The target is [Ribosomal protein bS18]-alanine N-acetyltransferase from Clostridia.

Target sequence: MQPEDVPAVAALEAACFSEPWSEQAFLDALKQPEALMMAAIGMGNNPMGYCGIYLSADEGEITNVAVRPDHRKKGIADAILTDVLSESQKRGARTIYLEVRESNLPAQKLYEKHGFVSCGIRKNFYRKPTEHAIVMSCDLTRRISE

Starting minibinder sequence: SLEKLLRKMEKLIDKMHDFGLERSTLYAVRNFSRQIKYLYREAKKKGLEKDKKYIKEVKKYLKKIRETAKKYGGKNFDELNDVIDEIEDVLLN

Here is the predicted structure of the unmutated complex.
Amino acid sequence: MQPEDVPAVAALEAACFSEPWSEQAFLDALKQPEALMMAAIGMGNNPMGYCGIYLSADEGEITNVAVRPDHRKKGIADAILTDVLSESQKRGARTIYLEVRESNLPAQKLYEKHGFVSCGIRKNFYRKPTEHAIVMSCDLTRRISE
Amino acid sequence: SLEKLLRKMEKLIDKMHDFGLERSTLYAVRNFSRQIKYLYREAKKKGLEKDKKYIKEVKKYLKKIRETAKKYGGKNFDELNDVIDEIEDVLLN
Repeated sequence: MQPEDVPAVAALEAACFSEPWSEQAFLDALKQPEALMMAAIGMGNNPMGYCGIYLSADEGEITNVAVRPDHRKKGIADAILTDVLSESQKRGARTIYLEVRESNLPAQKLYEKHGFVSCGIRKNFYRKPTEHAIVMSCDLTRRISE
Repeated sequence: SLEKLLRKMEKLIDKMHDFGLERSTLYAVRNFSRQIKYLYREAKKKGLEKDKKYIKEVKKYLKKIRETAKKYGGKNFDELNDVIDEIEDVLLN
């Protein structure tokens, strides 16, 4: 993801989430050496989906995963997540964490497919509407890289 | 007790989200906190808890947390700032 991609990525974020990151938040994250921001770019240099992650030594935390509503169910989220986890492992991460809305069963199933398991709850983590987050973790040392 | 102060800092960071801190800022400061935790673990493992290079790196990330969280302010920022001051005092002793 490059700085010129940020306006389109921020628009996609706003279409997907009730509390979206701002353009400035994406730009600030891109300045951090710990941030890995991957986008799947379609025709006309338009992002079809993206994933953001902070990598700190042997741990990482996924911040955002989104796919354009008109591009869902085409394996884009699977492909992006595969690439992010592979690159994270290459950079030395052993464990990746994320939060997901308790009601977002499709996302939870996607994460389970990639080796994430539930390991906790953060009460009222999400707003608009208020909802608990399920905390999930993936052990990259046990992940099949094929 | 440095370990206890680091855990207290982490809890205060999570609490700031309850008072309106944006998720993007929360993730940024959690990233810096995670770096400090890693530096502490490595220094403790190697017996380098008083090494000046280690202390300098921890203080760098503490400064990043303070500056990032100050931008958004709130009721708990003063508590977080006080805990950061305590951590810095322990590092120097």

All structures and effects described here are computed predictions, judged at the binding interface, rather than measurements.

The first trial makes D14E+Q35M, and the predicted effect is positive. On the binder's first helix, the longer E14 keeps the salt bridge to target R122. On its second helix, Q35 lay against target S56, while M35 also reaches A57, a small nonpolar surface that plausibly suits methionine. Hydrogen bonds shift elsewhere, and neither mutation can take sole credit. Both are carried forward.

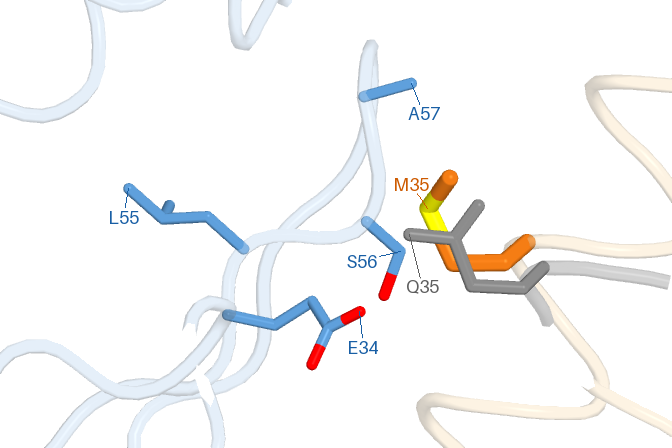
Q35M near target E34, L55, S56 and A57, with the old side chain gray, the new one orange and target residues blue. These views use one predicted model apiece and draw its polar contacts as dashes; the description keeps to bonds found in a majority of the models.

Trial 2, R30H+Y61R, comes out far behind in the prediction. R30, on the binder's second helix, forms salt bridges with target E61 and E99 despite the like charge of target R122 nearby. The shorter, mostly neutral histidine manages only a hydrogen bond to E61. On the third helix, binder R61 turns tyrosine's hydrogen bond with target E34 into a salt bridge, which apparently does not compensate.

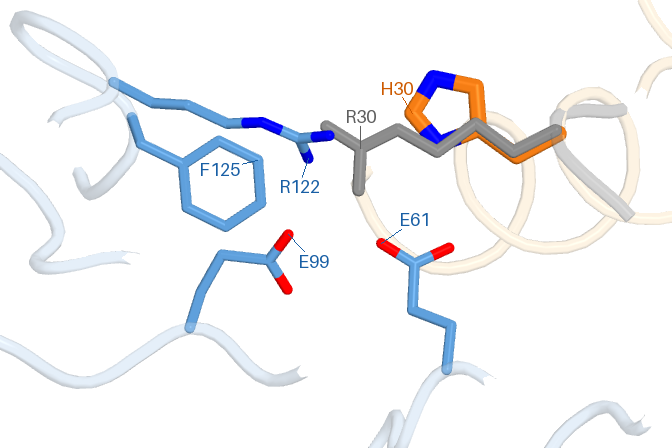
R30H with target E61, E99, R122 and F125.

With F32N+Y38H+R41K in trial 3, the predicted effect is neutral. Binder F32 only grazes target Q32 and E34, and R41 only grazes target D58; their replacements make no lasting contact. H38 keeps the tyrosine's contact with target A57 but loses D58. This edge of the second helix seems tolerant, and the best design so far stays unchanged.

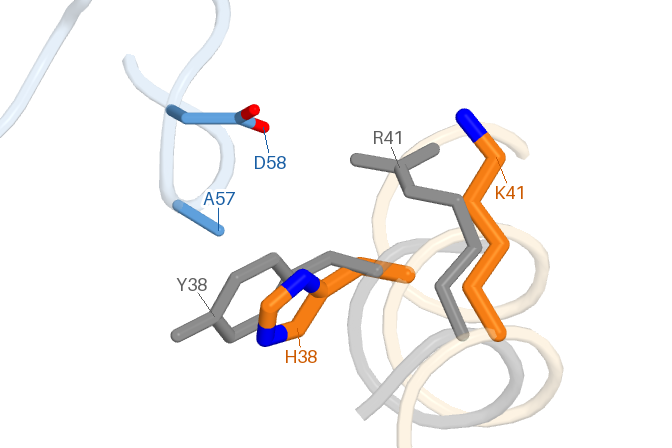
Y38H and R41K beside target A57 and D58.

Trial 4 brings Y27I+R34Y+Y38F, with a strongly negative predicted effect. Before the change, binder Y27 nestles among target W21, Y54, E61 and T63, binder R34 pairs with target E59 and E61, and Y38 covers target A57 and D58. The variant cannot be placed reliably on the target. Losing a broad aromatic ring and a complementary charge together is a plausible cause.

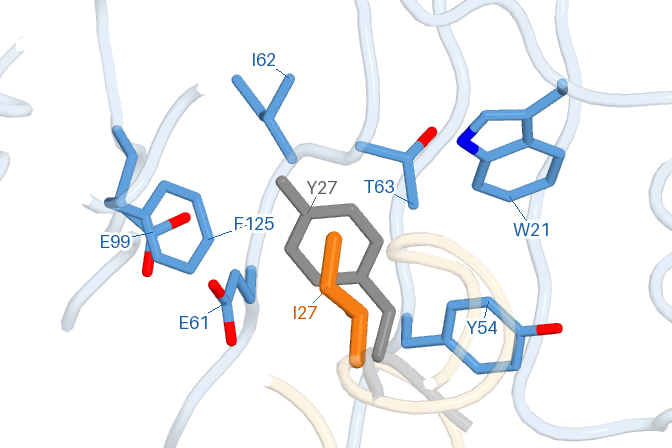
Y27I among target W21, Y54, E61, T63 and their neighbors.

D18L+R34Y, in trial 5, comes out behind in the prediction. Binder position 18, on the first helix, only skims the target as either residue. Y34 gives up arginine's salt bridges and barely reaches target S56 and E61, suggesting that this acidic strand prefers a positive charge. Since R34Y is less damaging here, the previous trial's other mutations probably added to that loss.

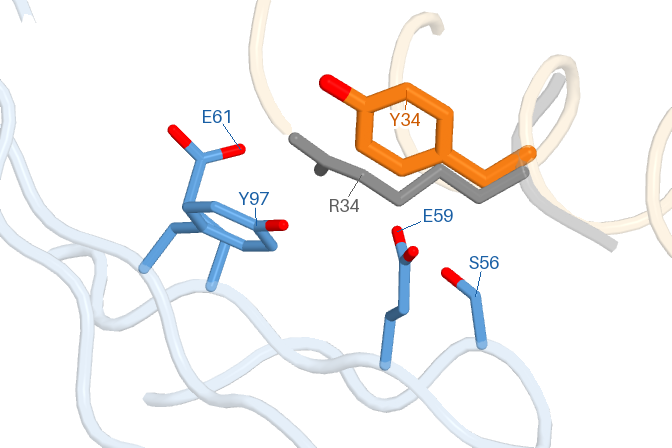
R34Y facing target S56, E59, E61 and Y97.

In trial 6, the predicted effect of E14R+M35D is strongly negative. No dependable binding arrangement emerges, so the explanation rests on the old contacts. Arginine would put a like charge opposite target R122, where binder E14 made a salt bridge. Aspartate would replace methionine's contact with target S56 and A57 with a short acid in an already acidic area.

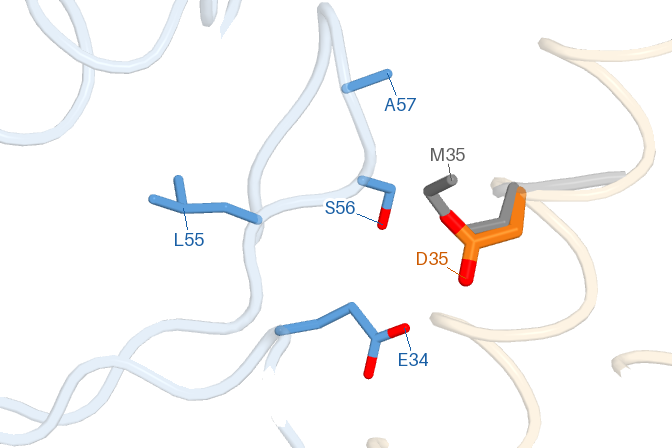
M35D laid onto the earlier design's pose, near target E34, S56 and A57.

Trial 7 tests S24H+Y27V, which comes out far behind in the prediction. Binder S24 simply rests against target W21, whereas H24 adds hydrogen bonds to target E13, T63 and N64. V27 still touches target Y54, E61 and T63 but no longer reaches W21, and binder R23 changes backbone partners. The new hydrogen bonds may not repay the lost aromatic contact and the rearrangement.

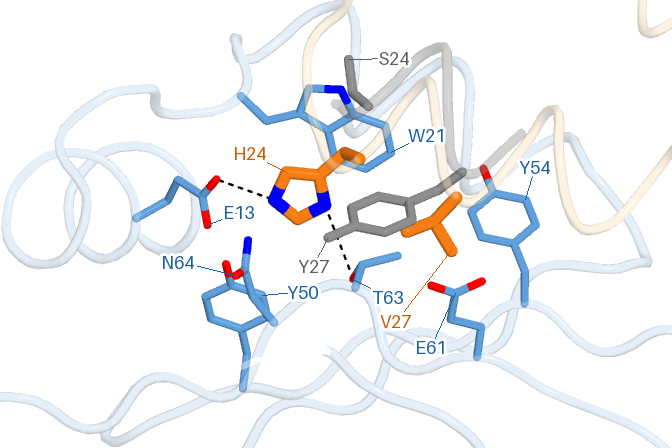
Y27V and S24H with target E13, W21, Y54, E61, T63 and N64.

For S24T+Y61M in trial 8, the predicted effect is also strongly negative, and the binder's placement becomes uncertain. Threonine adds a branch where binder S24 meets target W21, which might crowd the site or strain the helix. Methionine cannot reproduce the hydrogen bond from binder Y61 to target E34. Either change could be responsible.

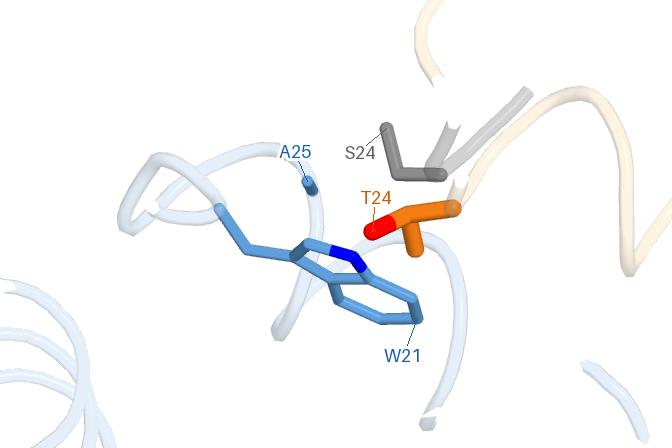
S24T laid onto the earlier design's pose, beside target W21 and A25.

Trial 9, M35I+Y61L, falls behind in the prediction. Binder I35 touches target E34 and S56 but loses A57, which the longer, flexible methionine reaches. Binder L61 has no hydroxyl to offer target E34 and makes no stable contact. Simply being hydrophobic does not appear to be enough at these positions.

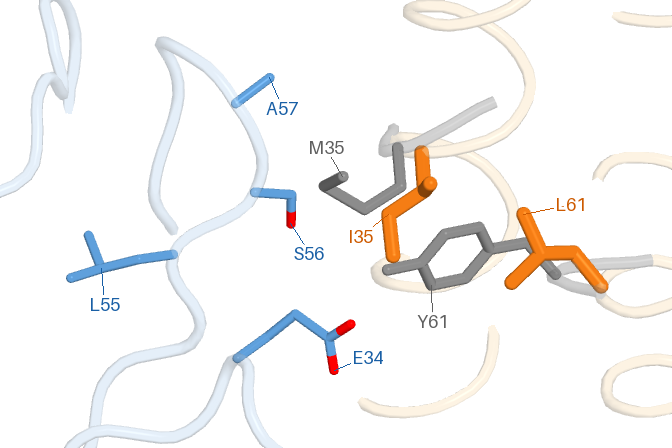
M35I and Y61L near target E34, L55, S56 and A57.

H17K+Y38M has a negative predicted effect in trial 10. On the binder's first helix, H17 lies against target F125 and makes a backbone hydrogen bond with target R127; lysine keeps only the F125 contact. M38 retains target A57 but not D58. A similar loss at position 38 was tolerated in trial 3, so suspicion falls more on H17K.

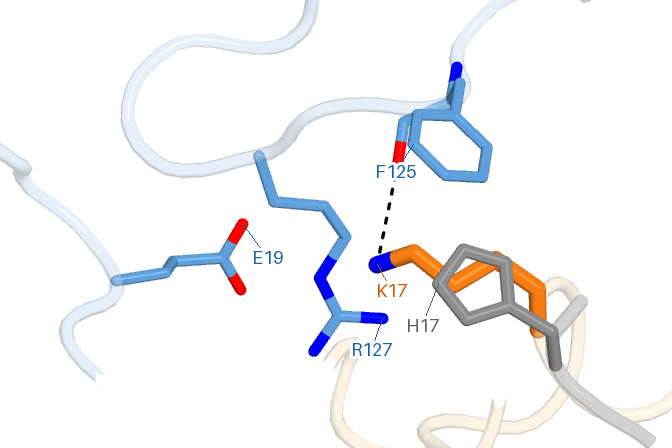
H17K with target E19, F125 and R127.

In trial 11, R23M+K64I comes out far behind in the prediction, with no trustworthy model of the complex. Binder R23, early in the second helix, lies along target F125 and Y126 and hydrogen bonds to the backbone of target E19. Methionine lacks the charged, hydrogen-bonding tip for that role. K64, on the binder's third helix, only brushes target Q32 and E34, making R23M the likelier cause.

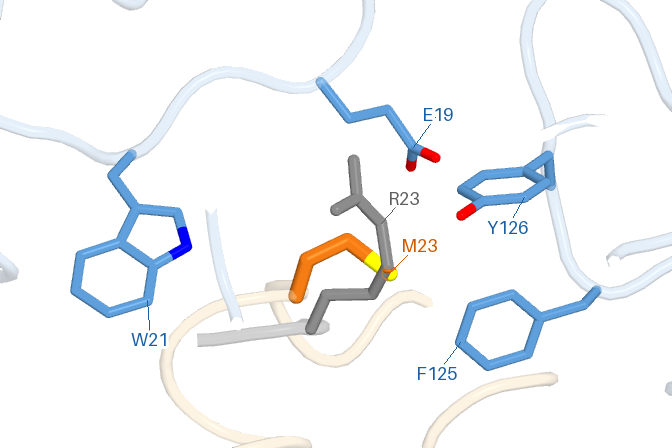
R23M among target E19, W21, F125 and Y126.

The predicted effect of G20Q+L26M+Y27E in trial 12 is strongly negative, and the binding arrangement is again unresolved. Binder G20 sits in a loop at the fringe of target R127, and binder L26 leans on target F125. Both changes may matter, but Y27E has the clearest chemical drawback: it removes the ring and would put an acid beside target E61.

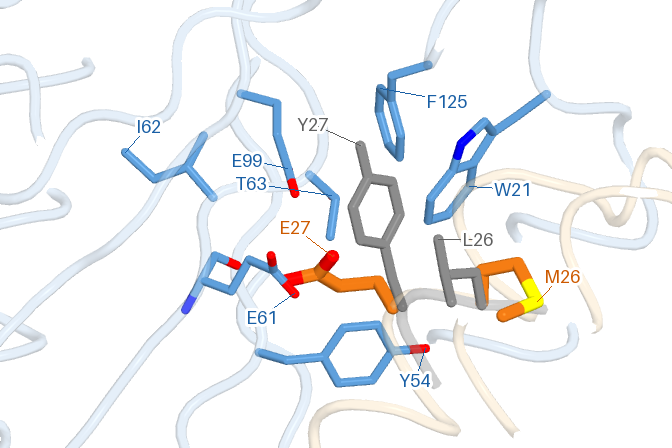
Y27E and L26M laid onto the earlier design's pose, near target W21, Y54, E61 and F125.

Trial 13 combines Y27D+R34A and lands far behind in the prediction. The new contacts cannot be read with confidence. Aspartate is probably too short and too negative for the binder tyrosine's site, and alanine cannot pair with target E59 or E61. Together they make the binder more negative opposite an acidic surface.

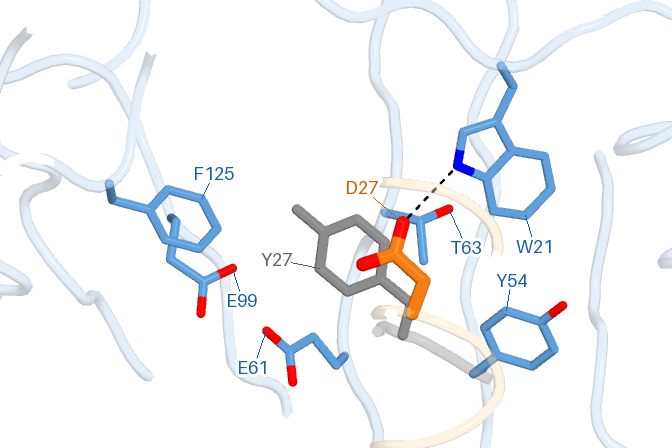
Y27D with target W21, Y54, E61, T63, E99 and F125.

H17I+Y27K, in trial 14, has a strongly negative predicted effect and yields no reliable placement. Isoleucine removes the binder's histidine ring from target F125. Lysine at binder position 27 might seem suited to the nearby acids, but it lacks a flat face for target W21 and Y54. Branched, acidic and basic replacements have all fared badly here, pointing to the ring itself, although each came with other mutations.

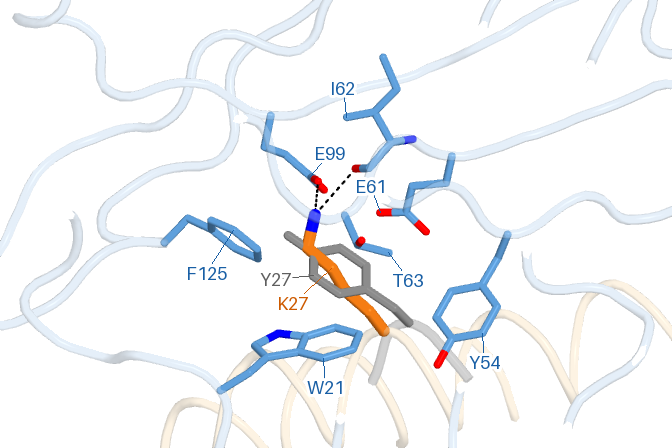
H17I's companion mutation, Y27K, among target W21, Y54, E61 and T63.

Trial 15 introduces N31H+E49L+E86Q, which comes out ahead in the prediction. On the binder's second helix, N31 touches target E34 and Y54 and hydrogen bonds to target S56. H31 keeps these contacts, adds a hydrogen bond to E34 and fits more closely against S56. Binder positions 49, in a loop, and 86, on the fourth helix, make no regular target contact, though removing their negative charges could help against an acidic site. The contributions cannot be separated, and all three are carried forward.

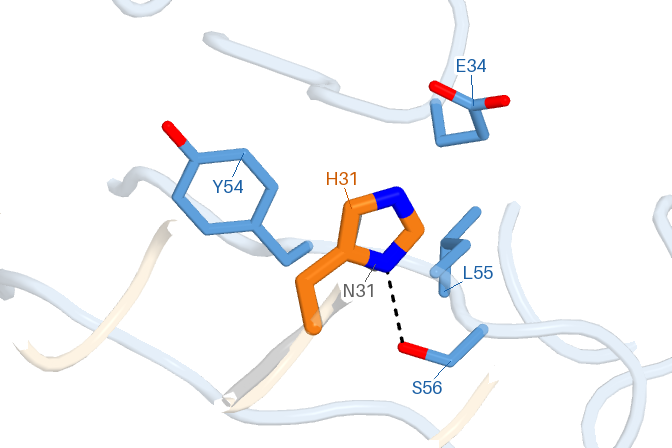
N31H with target E34, Y54, L55 and S56.

With E3K+E14D+H31N in trial 16, the predicted effect is negative. Binder position 3, on the first helix, stays clear of the target, and the shorter D14 still pairs with target R122. Binder N31 loses histidine's hydrogen bond to target E34 and its snug fit against S56. That may contribute, but the other mutations could matter too.

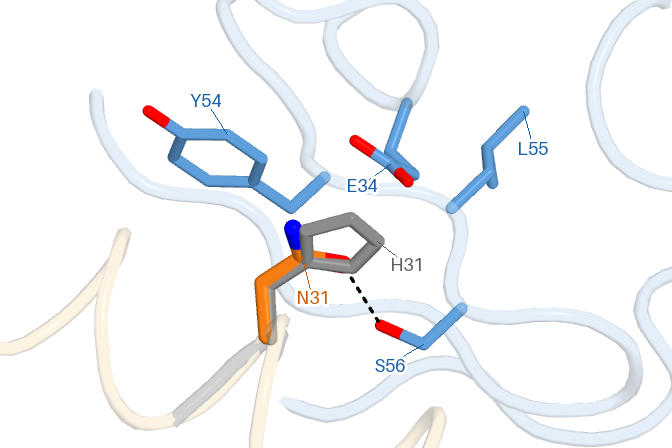
H31N beside target E34, Y54, L55 and S56.

Trial 17, E14D+H31N+M35Q, comes out behind in the prediction. D14 keeps its salt bridge, and binder N31 this time hydrogen bonds to both target E34 and S56. Q35 adds a hydrogen bond to S56, while binder R34 loses its salt bridge to target E59. The contacts give no clear explanation, but undoing the first trial's pair is consistent with that pair being useful.

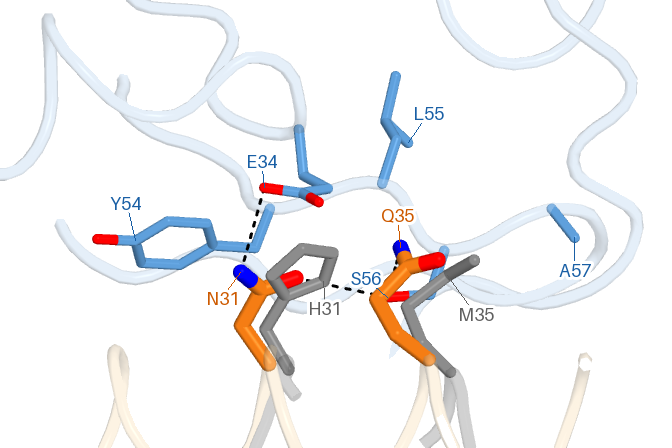
H31N and M35Q with target E34, Y54, S56 and A57.

In trial 18, the predicted effect of V29L+H31N is positive. Binder N31 hydrogen bonds to target E34 and S56, so histidine is not required for those bonds. Position 29, on the binder's second helix, has no consistent target contact as either residue; leucine may instead steady the helix. Elsewhere, binder D18 gains a salt bridge to target R122, M35 gains contact with target E34, and R34 trades its bridge to target E59 for a hydrogen bond to S56. Both mutations are kept.

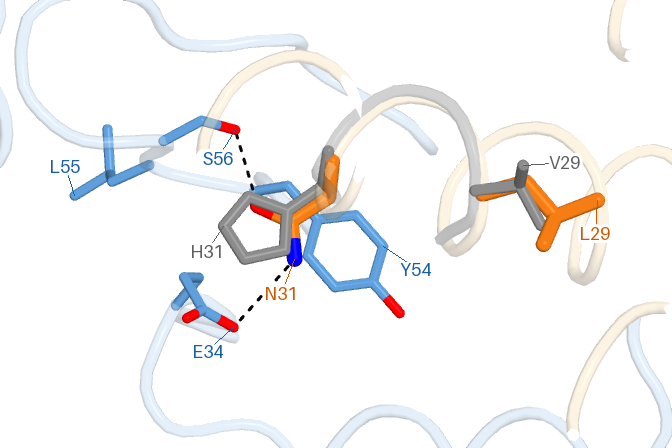
H31N and V29L with target E34, Y54, L55 and S56.

This design is the overall best. It carries D14E+V29L+Q35M+E49L+E86Q, has a confidently modelled interface, and comes out far ahead of the start in the prediction.

Final sequence: SLEKLLRKMEKLIEKMHDFGLERSTLYALRNFSRMIKYLYREAKKKGLLKDKKYIKEVKKYLKKIRETAKKYGGKNFDELNDVIDQIEDVLLN

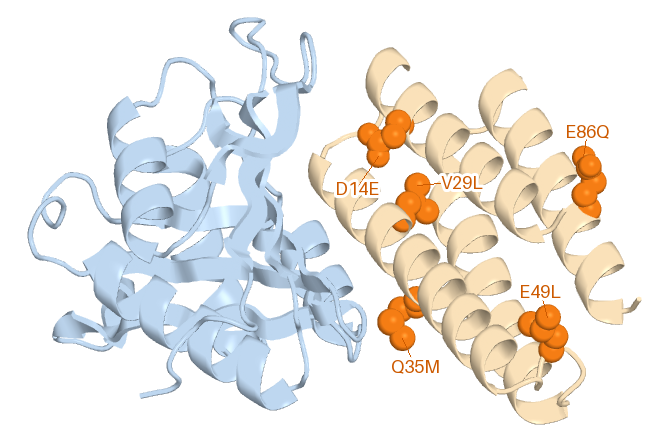
The final complex, with the target pale blue, the binder pale orange and side chains that differ from the start as orange spheres.

Since mutations were always combined, the preferences at individual positions are inferences. The predictions favor a binder whose second helix sets an aromatic Y27 among target W21, Y54, E61 and T63, with a small S24 beside W21. They favor long, positive side chains at binder positions 30 and 34, facing the acidic patch around target E61 and E99. Binder H17, R23 and L26 cover target F125, while acids at 14 and 18 meet target R122.

Around target E34, S56 and A57, the predictions favor hydrogen-bonding residues at binder positions 31 and 61, such as asparagine and tyrosine, and a flexible methionine at 35. Binder positions 32, 38 and 41 appear more forgiving. They disfavor replacing the ring at 27, enlarging 24, removing the arginines at 23, 30 or 34, or setting like charges against the target's acidic patch or R122.